# Minibinder variants against a pyridoxamine 5'-phosphate oxidase N-terminal domain-containing protein

The target is a pyridoxamine 5'-phosphate oxidase N-terminal domain-containing protein from the Terrabacteria group.

Target sequence: MLIPLSHQALLDGPYWAALTTVMPDGQPQTTPVWCNIEGDFVMVNTMRGFRKEKNMRANPRVTLLVYDPRNPFRNIEVRGEVVEMTETGAVEHNDRLAQLYLGNPAAHFFGDAIPAALAVKFQPVKVSIKPLHVRVEG

Starting binder, the initial reference: MTEREKADEVMVAMVDALENGRFAEVRRLLRGARRRAETSPDSDPWRRLLFGFGFFADSYDFDLDDEDD

Here is the predicted structure of the unmutated complex.
Amino acid sequence: MLIPLSHQALLDGPYWAALTTVMPDGQPQTTPVWCNIEGDFVMVNTMRGFRKEKNMRANPRVTLLVYDPRNPFRNIEVRGEVVEMTETGAVEHNDRLAQLYLGNPAAHFFGDAIPAALAVKFQPVKVSIKPLHVRVEG
Amino acid sequence: MTEREKADEVMVAMVDALENGRFAEVRRLLRGARRRAETSPDSDPWRRLLFGFGFFADSYDFDLDDEDD
Repeated sequence: MLIPLSHQALLDGPYWAALTTVMPDGQPQTTPVWCNIEGDFVMVNTMRGFRKEKNMRANPRVTLLVYDPRNPFRNIEVRGEVVEMTETGAVEHNDRLAQLYLGNPAAHFFGDAIPAALAVKFQPVKVSIKPLHVRVEG
Repeated sequence: MTEREKADEVMVAMVDALENGRFAEVRRLLRGARRRAETSPDSDPWRRLLFGFGFFADSYDFDLDDEDD
């Protein structure tokens, strides 16, 4: 695994991540996301039809940056490749992220992060990112 | 209606407006939510709305940092 033990908590804790995907014209686009680790992969969640979802389907190369907001000299950059995008288990993964980031083991993404009424409009997509190059500081 | 229920209705309205390209309406609703987050005795639902809305705005080519209207 390319992710050093010293910095795994930044990717597997409630730290907001900056995810960069590539637009159709080549422009990098960076958005805040929640993430965690499953095995050798960095996981993020998105919704079918979102710009970042389309970007990753068209170009699987991504960069993800996390820093500790109380000590930004402590940070990790993952240059990676999307190896799977699936709706299978994506709702459950999104709920796990909500539980982690909201600090509530009973949380649901639709209901506690976003109004439950919106669940019918969106289909979660679980994204598996294989690290290709990892840089850490602090 | 509770502040949570009001904020939820506003977010649903904002998502509907985003889907239909009514960006001026989105900005109006967002300004109202920001005001309530600053002034409401129970401001947590409005702060949560503002946080969650950023999640959707990036997907619709909507610029959250547009000039003040």

All structures and effects of sequence changes are computed, not measured.

## Glutamine in place of Glu19, tyrosine in place of Phe55, glutamate in place of Ser59

Binder Glu19, in helix 1, forms a salt bridge with target Lys121. In helix 3, Phe55 contacts target Met47, Phe50 and Phe109, and Ser59 meets target Phe50. The variant is predicted to gain affinity and becomes the reference, with all three changes retained.

The pose shifts, and binder Asp16 takes over the salt bridge. Glu59 pairs with target Lys52 and hydrogen-bonds to the backbone of target Arg51 and Lys52, a plausible but unisolated source of the gain.

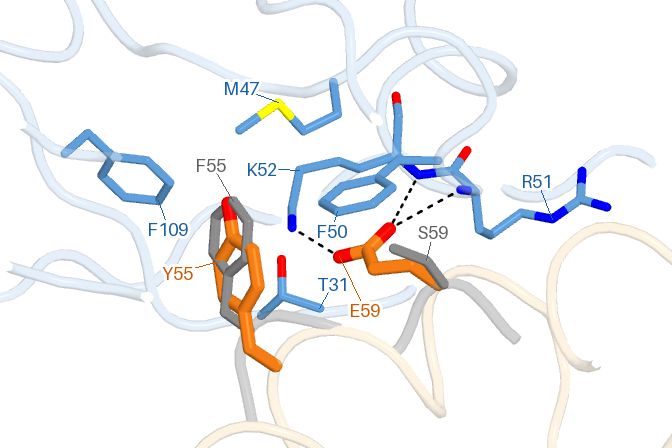
Glutamate in place of Ser59 and tyrosine in place of Phe55 near target Phe50 and Lys52, with old side chains gray, new ones orange and target residues blue. Each close-up shows one of several predicted models, with close polar atoms joined by dashes; the text counts only contacts that most of the models share.

## Glycine in place of Gln19, alanine in place of Tyr55 and Tyr60

Gln19 bonds to the backbone of target Lys121, and both tyrosines rest on target Phe50. Following these changes, the modelled complex is much less stable. None of the small replacements holds a contact, probably leaving Phe50 less buried.

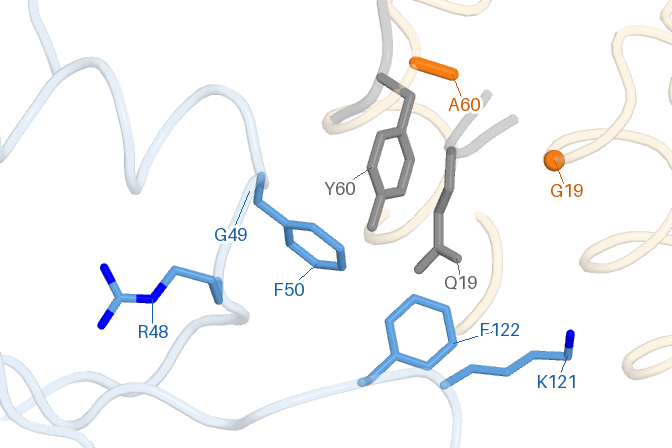
Alanine in place of Tyr60 and glycine in place of Gln19, with target Phe50 and Lys121.

## Isoleucine in place of Tyr55, tyrosine in place of Phe56, methionine in place of Glu59

All three original residues touch target Phe50; Phe56 also reaches target Leu118 and Phe122. This binder is predicted to bind far less well than the reference. In a shifted pose, Tyr56 keeps only Phe122 and Met59 lacks glutamate's polar bonds. Either loss could contribute.

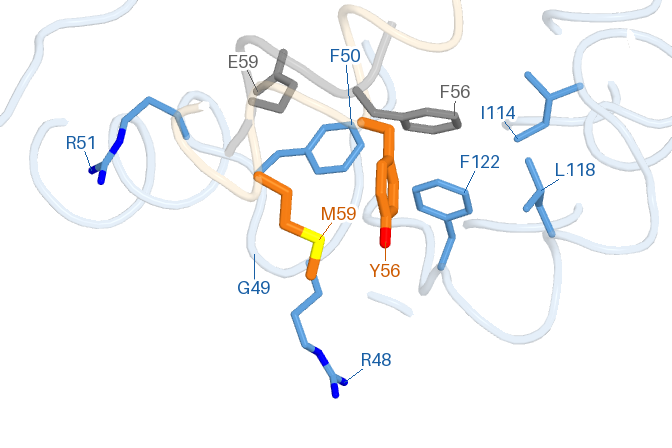
Methionine in place of Glu59 and tyrosine in place of Phe56, near target Phe50 and Phe122.

## Asparagine in place of Phe56

Phe56 lies against target Phe50, Leu118 and Phe122. The change is predicted to disfavor complex formation. Asn56 only grazes the two rings, suggesting that this greasy patch needs a large nonpolar partner.

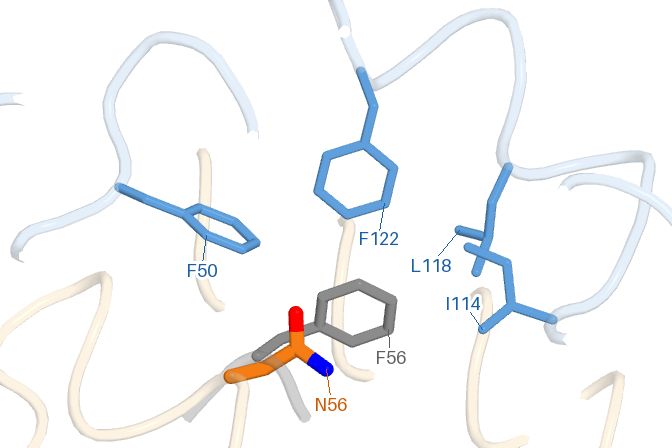
Asparagine in place of Phe56, among target Phe50, Leu118 and Phe122.

## Histidine in place of Glu59

Glu59 engages target Phe50, Arg51 and Lys52. Against the reference, histidine is expected to lose on binding. It contacts target Gly49 and Phe50, which apparently cannot make up for the lost salt bridge and bonds to Arg51 and Lys52.

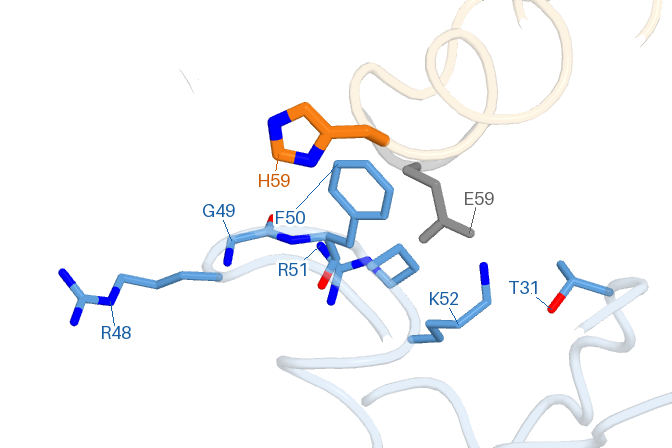
Histidine in place of Glu59, beside target Gly49, Phe50 and Lys52.

## Arginine in place of Tyr55 and Phe56, proline in place of Asp58

Both aromatics contact target Phe50, and Asp58 hydrogen-bonds to target Gln29. If these changes are made, predicted binding is much poorer. No reliable pose emerges, plausibly because two charges now face a hydrophobic surface.

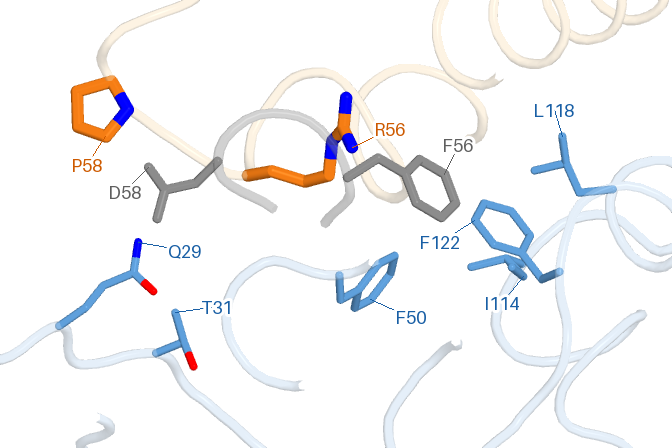
Arginine in place of Phe56 and proline in place of Asp58, overlaid on the earlier pose near target Gln29 and Phe50.

## Phenylalanine in place of Met11, lysine in place of Val15, methionine in place of Tyr60

Met11 and Val15 touch target Leu118, Val15 also meets target Lys121 and Phe122, and Tyr60 contacts target Phe50. The variant is predicted to lose much of its affinity. Its placement is uncertain, although Lys15 may be poorly suited to nonpolar neighbors and a nearby positive charge.

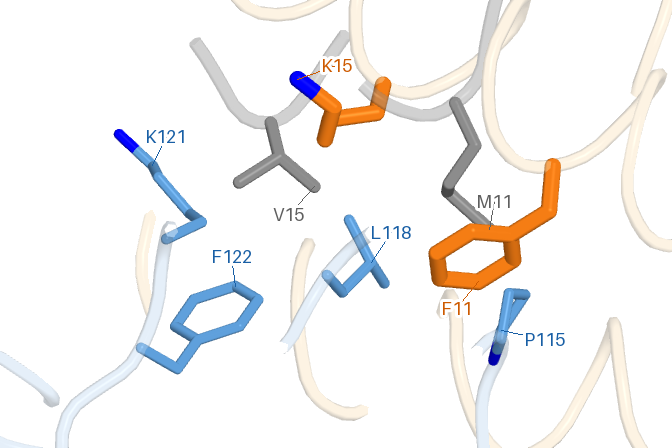
Lysine in place of Val15 and phenylalanine in place of Met11, with target Leu118 and Lys121.

## Tyrosine in place of Asp16, alanine in place of Glu59, leucine in place of Tyr60

Asp16 and Glu59 pair with target Lys121 and Lys52, respectively, while Tyr60 touches target Phe50. Following these changes, the computed complex is less stable. Tyr16 and Ala59 retain some packing and Leu60 none; the loss of both salt bridges probably contributes.

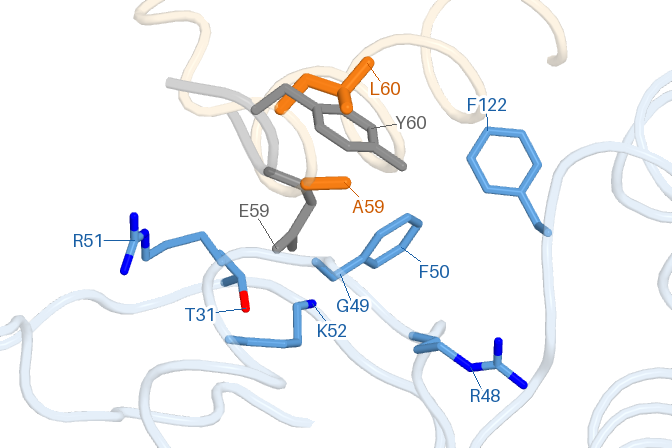
Alanine in place of Glu59 and leucine in place of Tyr60, near target Phe50 and Lys52.

## Proline in place of Asp58

Asp58, late in helix 3, hydrogen-bonds to target Gln29. This binder outperforms the reference in predicted binding and replaces it. Pro58 bonds to Gln29 through its backbone and rests against target Thr31. Its ring may also steady the chain next to Glu59. The earlier loss involving this proline therefore points to the accompanying arginines.

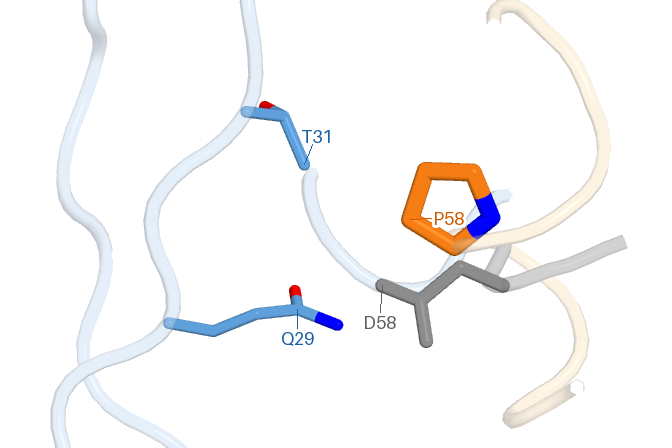
Proline in place of Asp58, beside target Gln29 and Thr31.

## Lysine in place of Val12, isoleucine in place of Val15, threonine in place of Tyr60

Both valines contact target Leu118, Val15 also meets target Phe122, and Tyr60 touches target Phe50. The changes are predicted to strongly disfavor complex formation. Lys12 retains its contact, but Ile15 only brushes Leu118 and Thr60 disengages. Binder Asp16 and Gln19 also release target Lys121, suggesting that helix 1 sits less well.

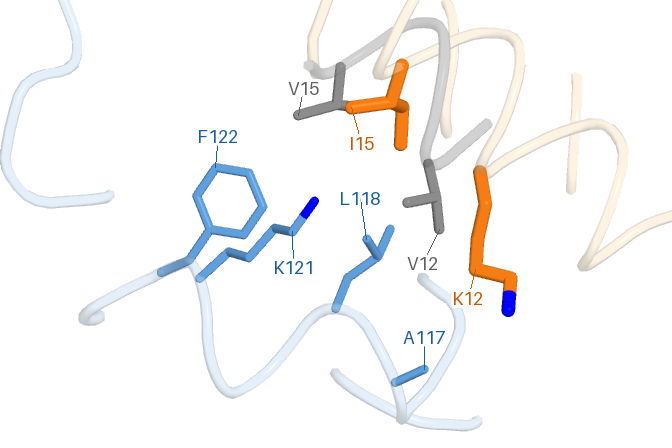
Isoleucine in place of Val15 and lysine in place of Val12, near target Leu118 and Phe122.

## Phenylalanine in place of Met11 and Tyr55, alanine in place of Val26 and Asp65

Met11 touches target Pro115, and Tyr55 now spans target Met47, Phe50, Phe109 and Ile114. Val26 and Asp65 have no lasting target contacts. Against the reference, this design is expected to lose on binding. Phe11 gains contacts, but Phe55 gives up Met47 and Ile114, and binder Phe56 leaves target Leu118. The cost may lie in helix 3 packing.

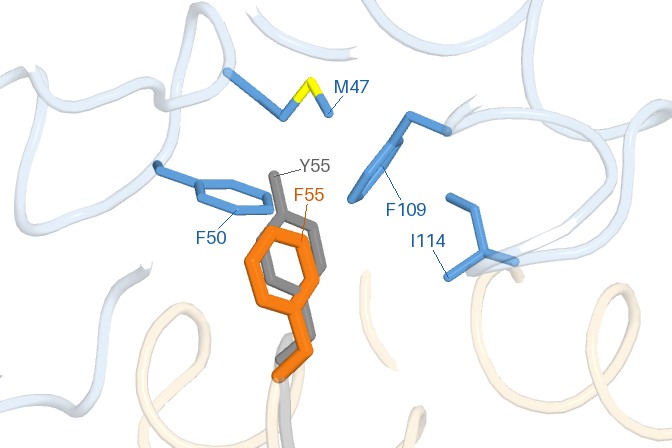
Phenylalanine in place of Tyr55, among target Met47, Phe50, Phe109 and Ile114.

## Leucine in place of Phe51

Binder Phe51, in helix 3, touches target Trp16. If leucine is introduced, predicted binding is comparable, and the reference stands. The contact disappears, so it seems to contribute little.

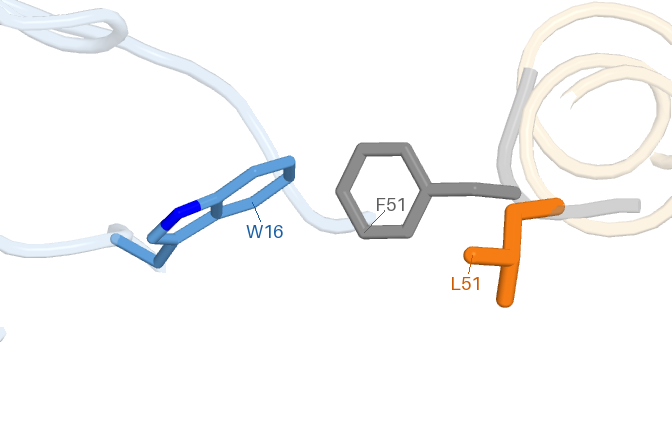
Leucine in place of Phe51, near target Trp16.

## Isoleucine in place of Val12, arginine in place of Tyr55, aspartate in place of Glu59

Val12 contacts target Leu118, Tyr55 covers the patch around target Phe109, and Glu59 pairs with target Lys52. The variant is predicted to lose affinity sharply. Ile12 and Asp59 preserve the old contacts, whereas Arg55 merely skims target Ala113 and Ile114, making it the likeliest cause.

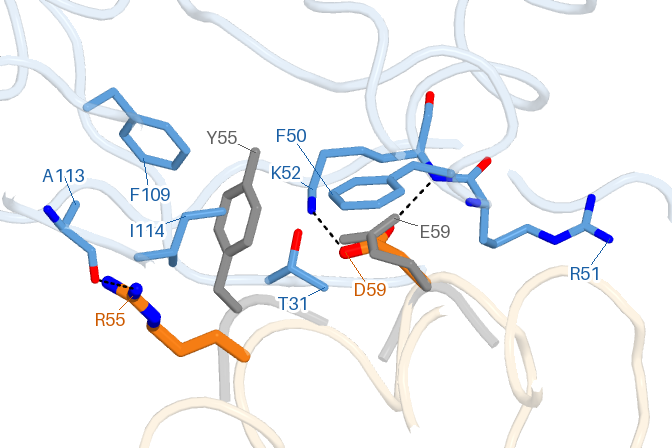
Aspartate in place of Glu59 and arginine in place of Tyr55, with target Lys52, Phe109 and Ile114.

## Leucine in place of Met11 and Phe51, phenylalanine in place of Tyr55, tyrosine in place of Glu59

In that order, the original residues touch target Pro115, Trp16, the Phe109 patch and Lys52. Following these changes, the modelled complex is far less stable. Phe55 keeps only Phe109, and Tyr59 hydrogen-bonds to Lys52 without forming a salt bridge. Reduced packing and lost charge pairing may both matter.

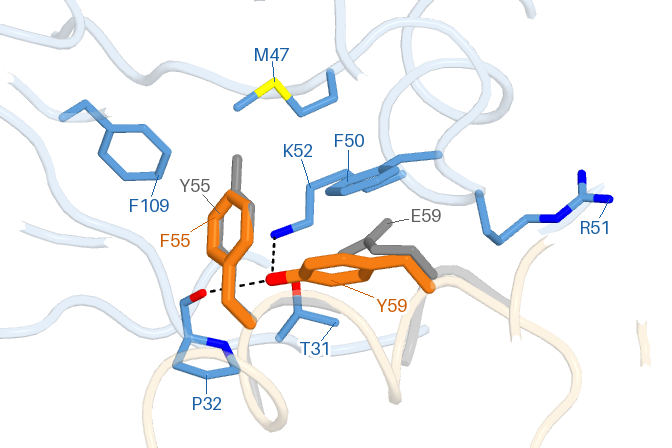
Tyrosine in place of Glu59 and phenylalanine in place of Tyr55, near target Lys52 and Phe109.

## Glutamate in place of Asp16, leucine in place of Gly52, valine in place of Glu59

Asp16 and Glu59 pair with target Lys121 and Lys52, and binder Gly52 grazes target Ile114. This binder falls far below the reference in predicted binding. Leu52 reaches target Ala113, but Glu16 disengages and Val59 keeps only target Phe50. The added packing apparently cannot offset the missing salt bridges.

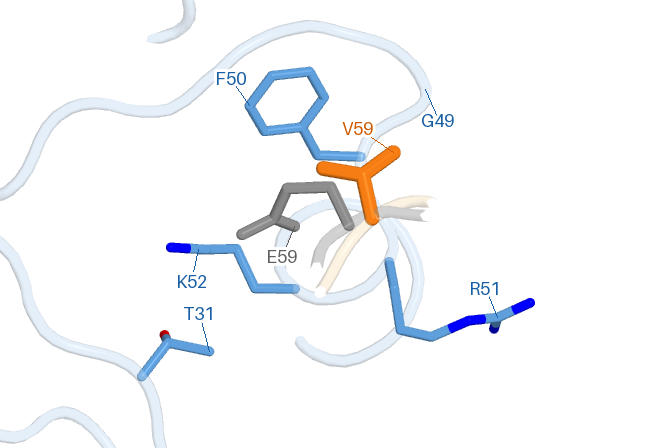
Valine in place of Glu59, beside target Phe50 and Lys52.

## Alanine in place of Phe51

Binder Phe51 rests against target Trp16. The change is predicted to leave complex formation essentially unaffected and is not retained. The contact vanishes, and binder Asp61 pairs with target Arg51. As with leucine, the ring appears dispensable.

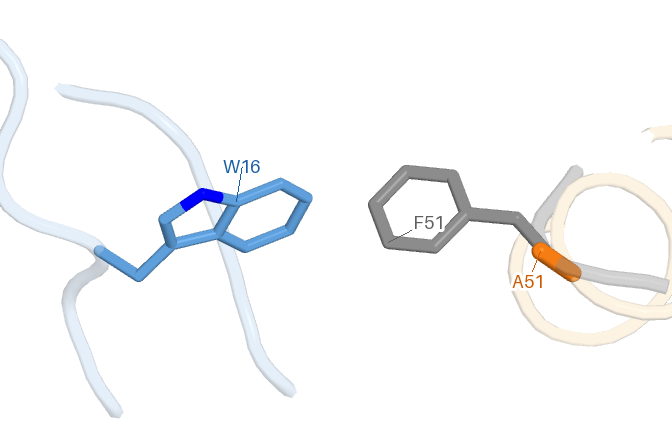
Alanine in place of Phe51, near target Trp16.

## Arginine in place of Tyr55 and Glu59, lysine in place of Tyr60

All three original residues contact target Phe50, and Glu59 also pairs with target Lys52. Against the reference, the design is expected to lose heavily on binding. The pose shifts, with Arg55 reaching target Trp34 and Asn94, Lys60 meeting target Gln29 and Thr31, and Arg59 unengaged. Positive charges probably suit this region poorly, given target Arg51 and Lys52.

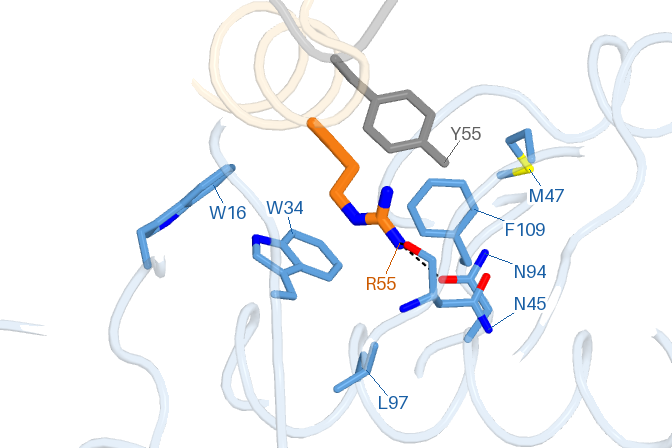
Arginine in place of Tyr55, among target Trp34, Asn45, Asn94 and Phe109.

## Leucine in place of Met11 and Ala17, asparagine in place of Phe23, alanine in place of Asp65

Of these residues, only Met11 holds a contact, with target Pro115. If the changes are made, predicted binding is better, and all four enter the reference. Leu11 keeps that contact, the others make none, and binder Tyr60 leaves target Phe50. The contacts do not explain the gain.

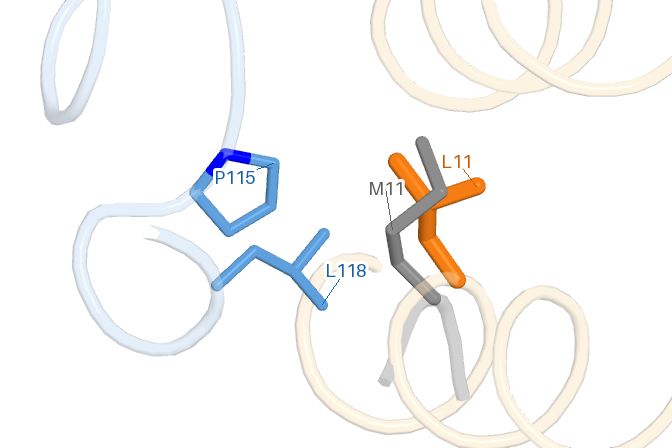
Leucine in place of Met11, near target Pro115 and Leu118.

## Glycine in place of Glu59

Glu59 contacts target Phe50, Arg51 and Lys52. The variant is predicted to lose affinity. Gly59 makes only a backbone hydrogen bond with Arg51, and binder Pro58 loses its bond to target Gln29, supporting an anchoring role for the glutamate side chain.

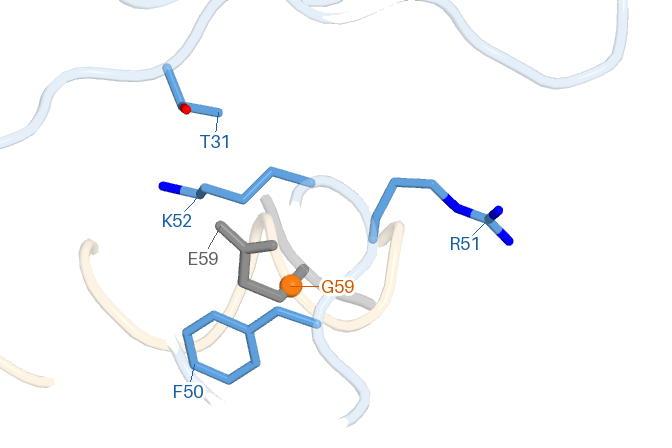
Glycine in place of Glu59, beside target Arg51 and Lys52.

## The best design and the target's preferences

The best design carries Leu11, Leu17, Gln19, Asn23, Tyr55, Pro58, Glu59 and Ala65. It has a confidently modelled interface and is predicted to bind far better than the starting binder.

Final sequence: MTEREKADEVLVAMVDLLQNGRNAEVRRLLRGARRRAETSPDSDPWRRLLFGFGYFAPEYDFDLADEDD

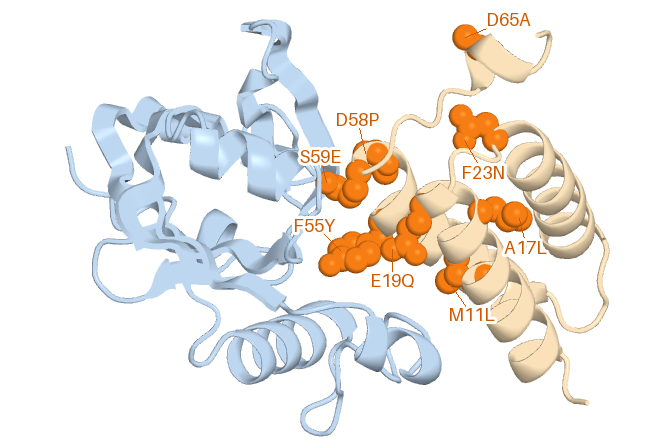
The final complex, with the target pale blue, the binder pale orange and side chains that differ from the start as orange spheres.

The predictions favor aromatic residues at binder positions 55 and 56, covering target Met47, Phe50, Phe109, Ile114, Leu118 and Phe122. Phenylalanine suits 56, while the support for tyrosine at 55 comes only from combined changes. They also favor proline at 58 against target Thr31, and glutamate at 59 to engage target Lys52 and the adjoining backbone.

In helix 1, the favored design sets aliphatic residues at 11, 12 and 15 against target Pro115, Leu118 and Phe122, with Asp16 and Gln19 holding target Lys121. Binder position 51 tolerates smaller side chains. The predictions argue against a small polar residue at 56, against removing the negative charge at 59 and, less directly, against positive charges at 15, 55, 56 or 59.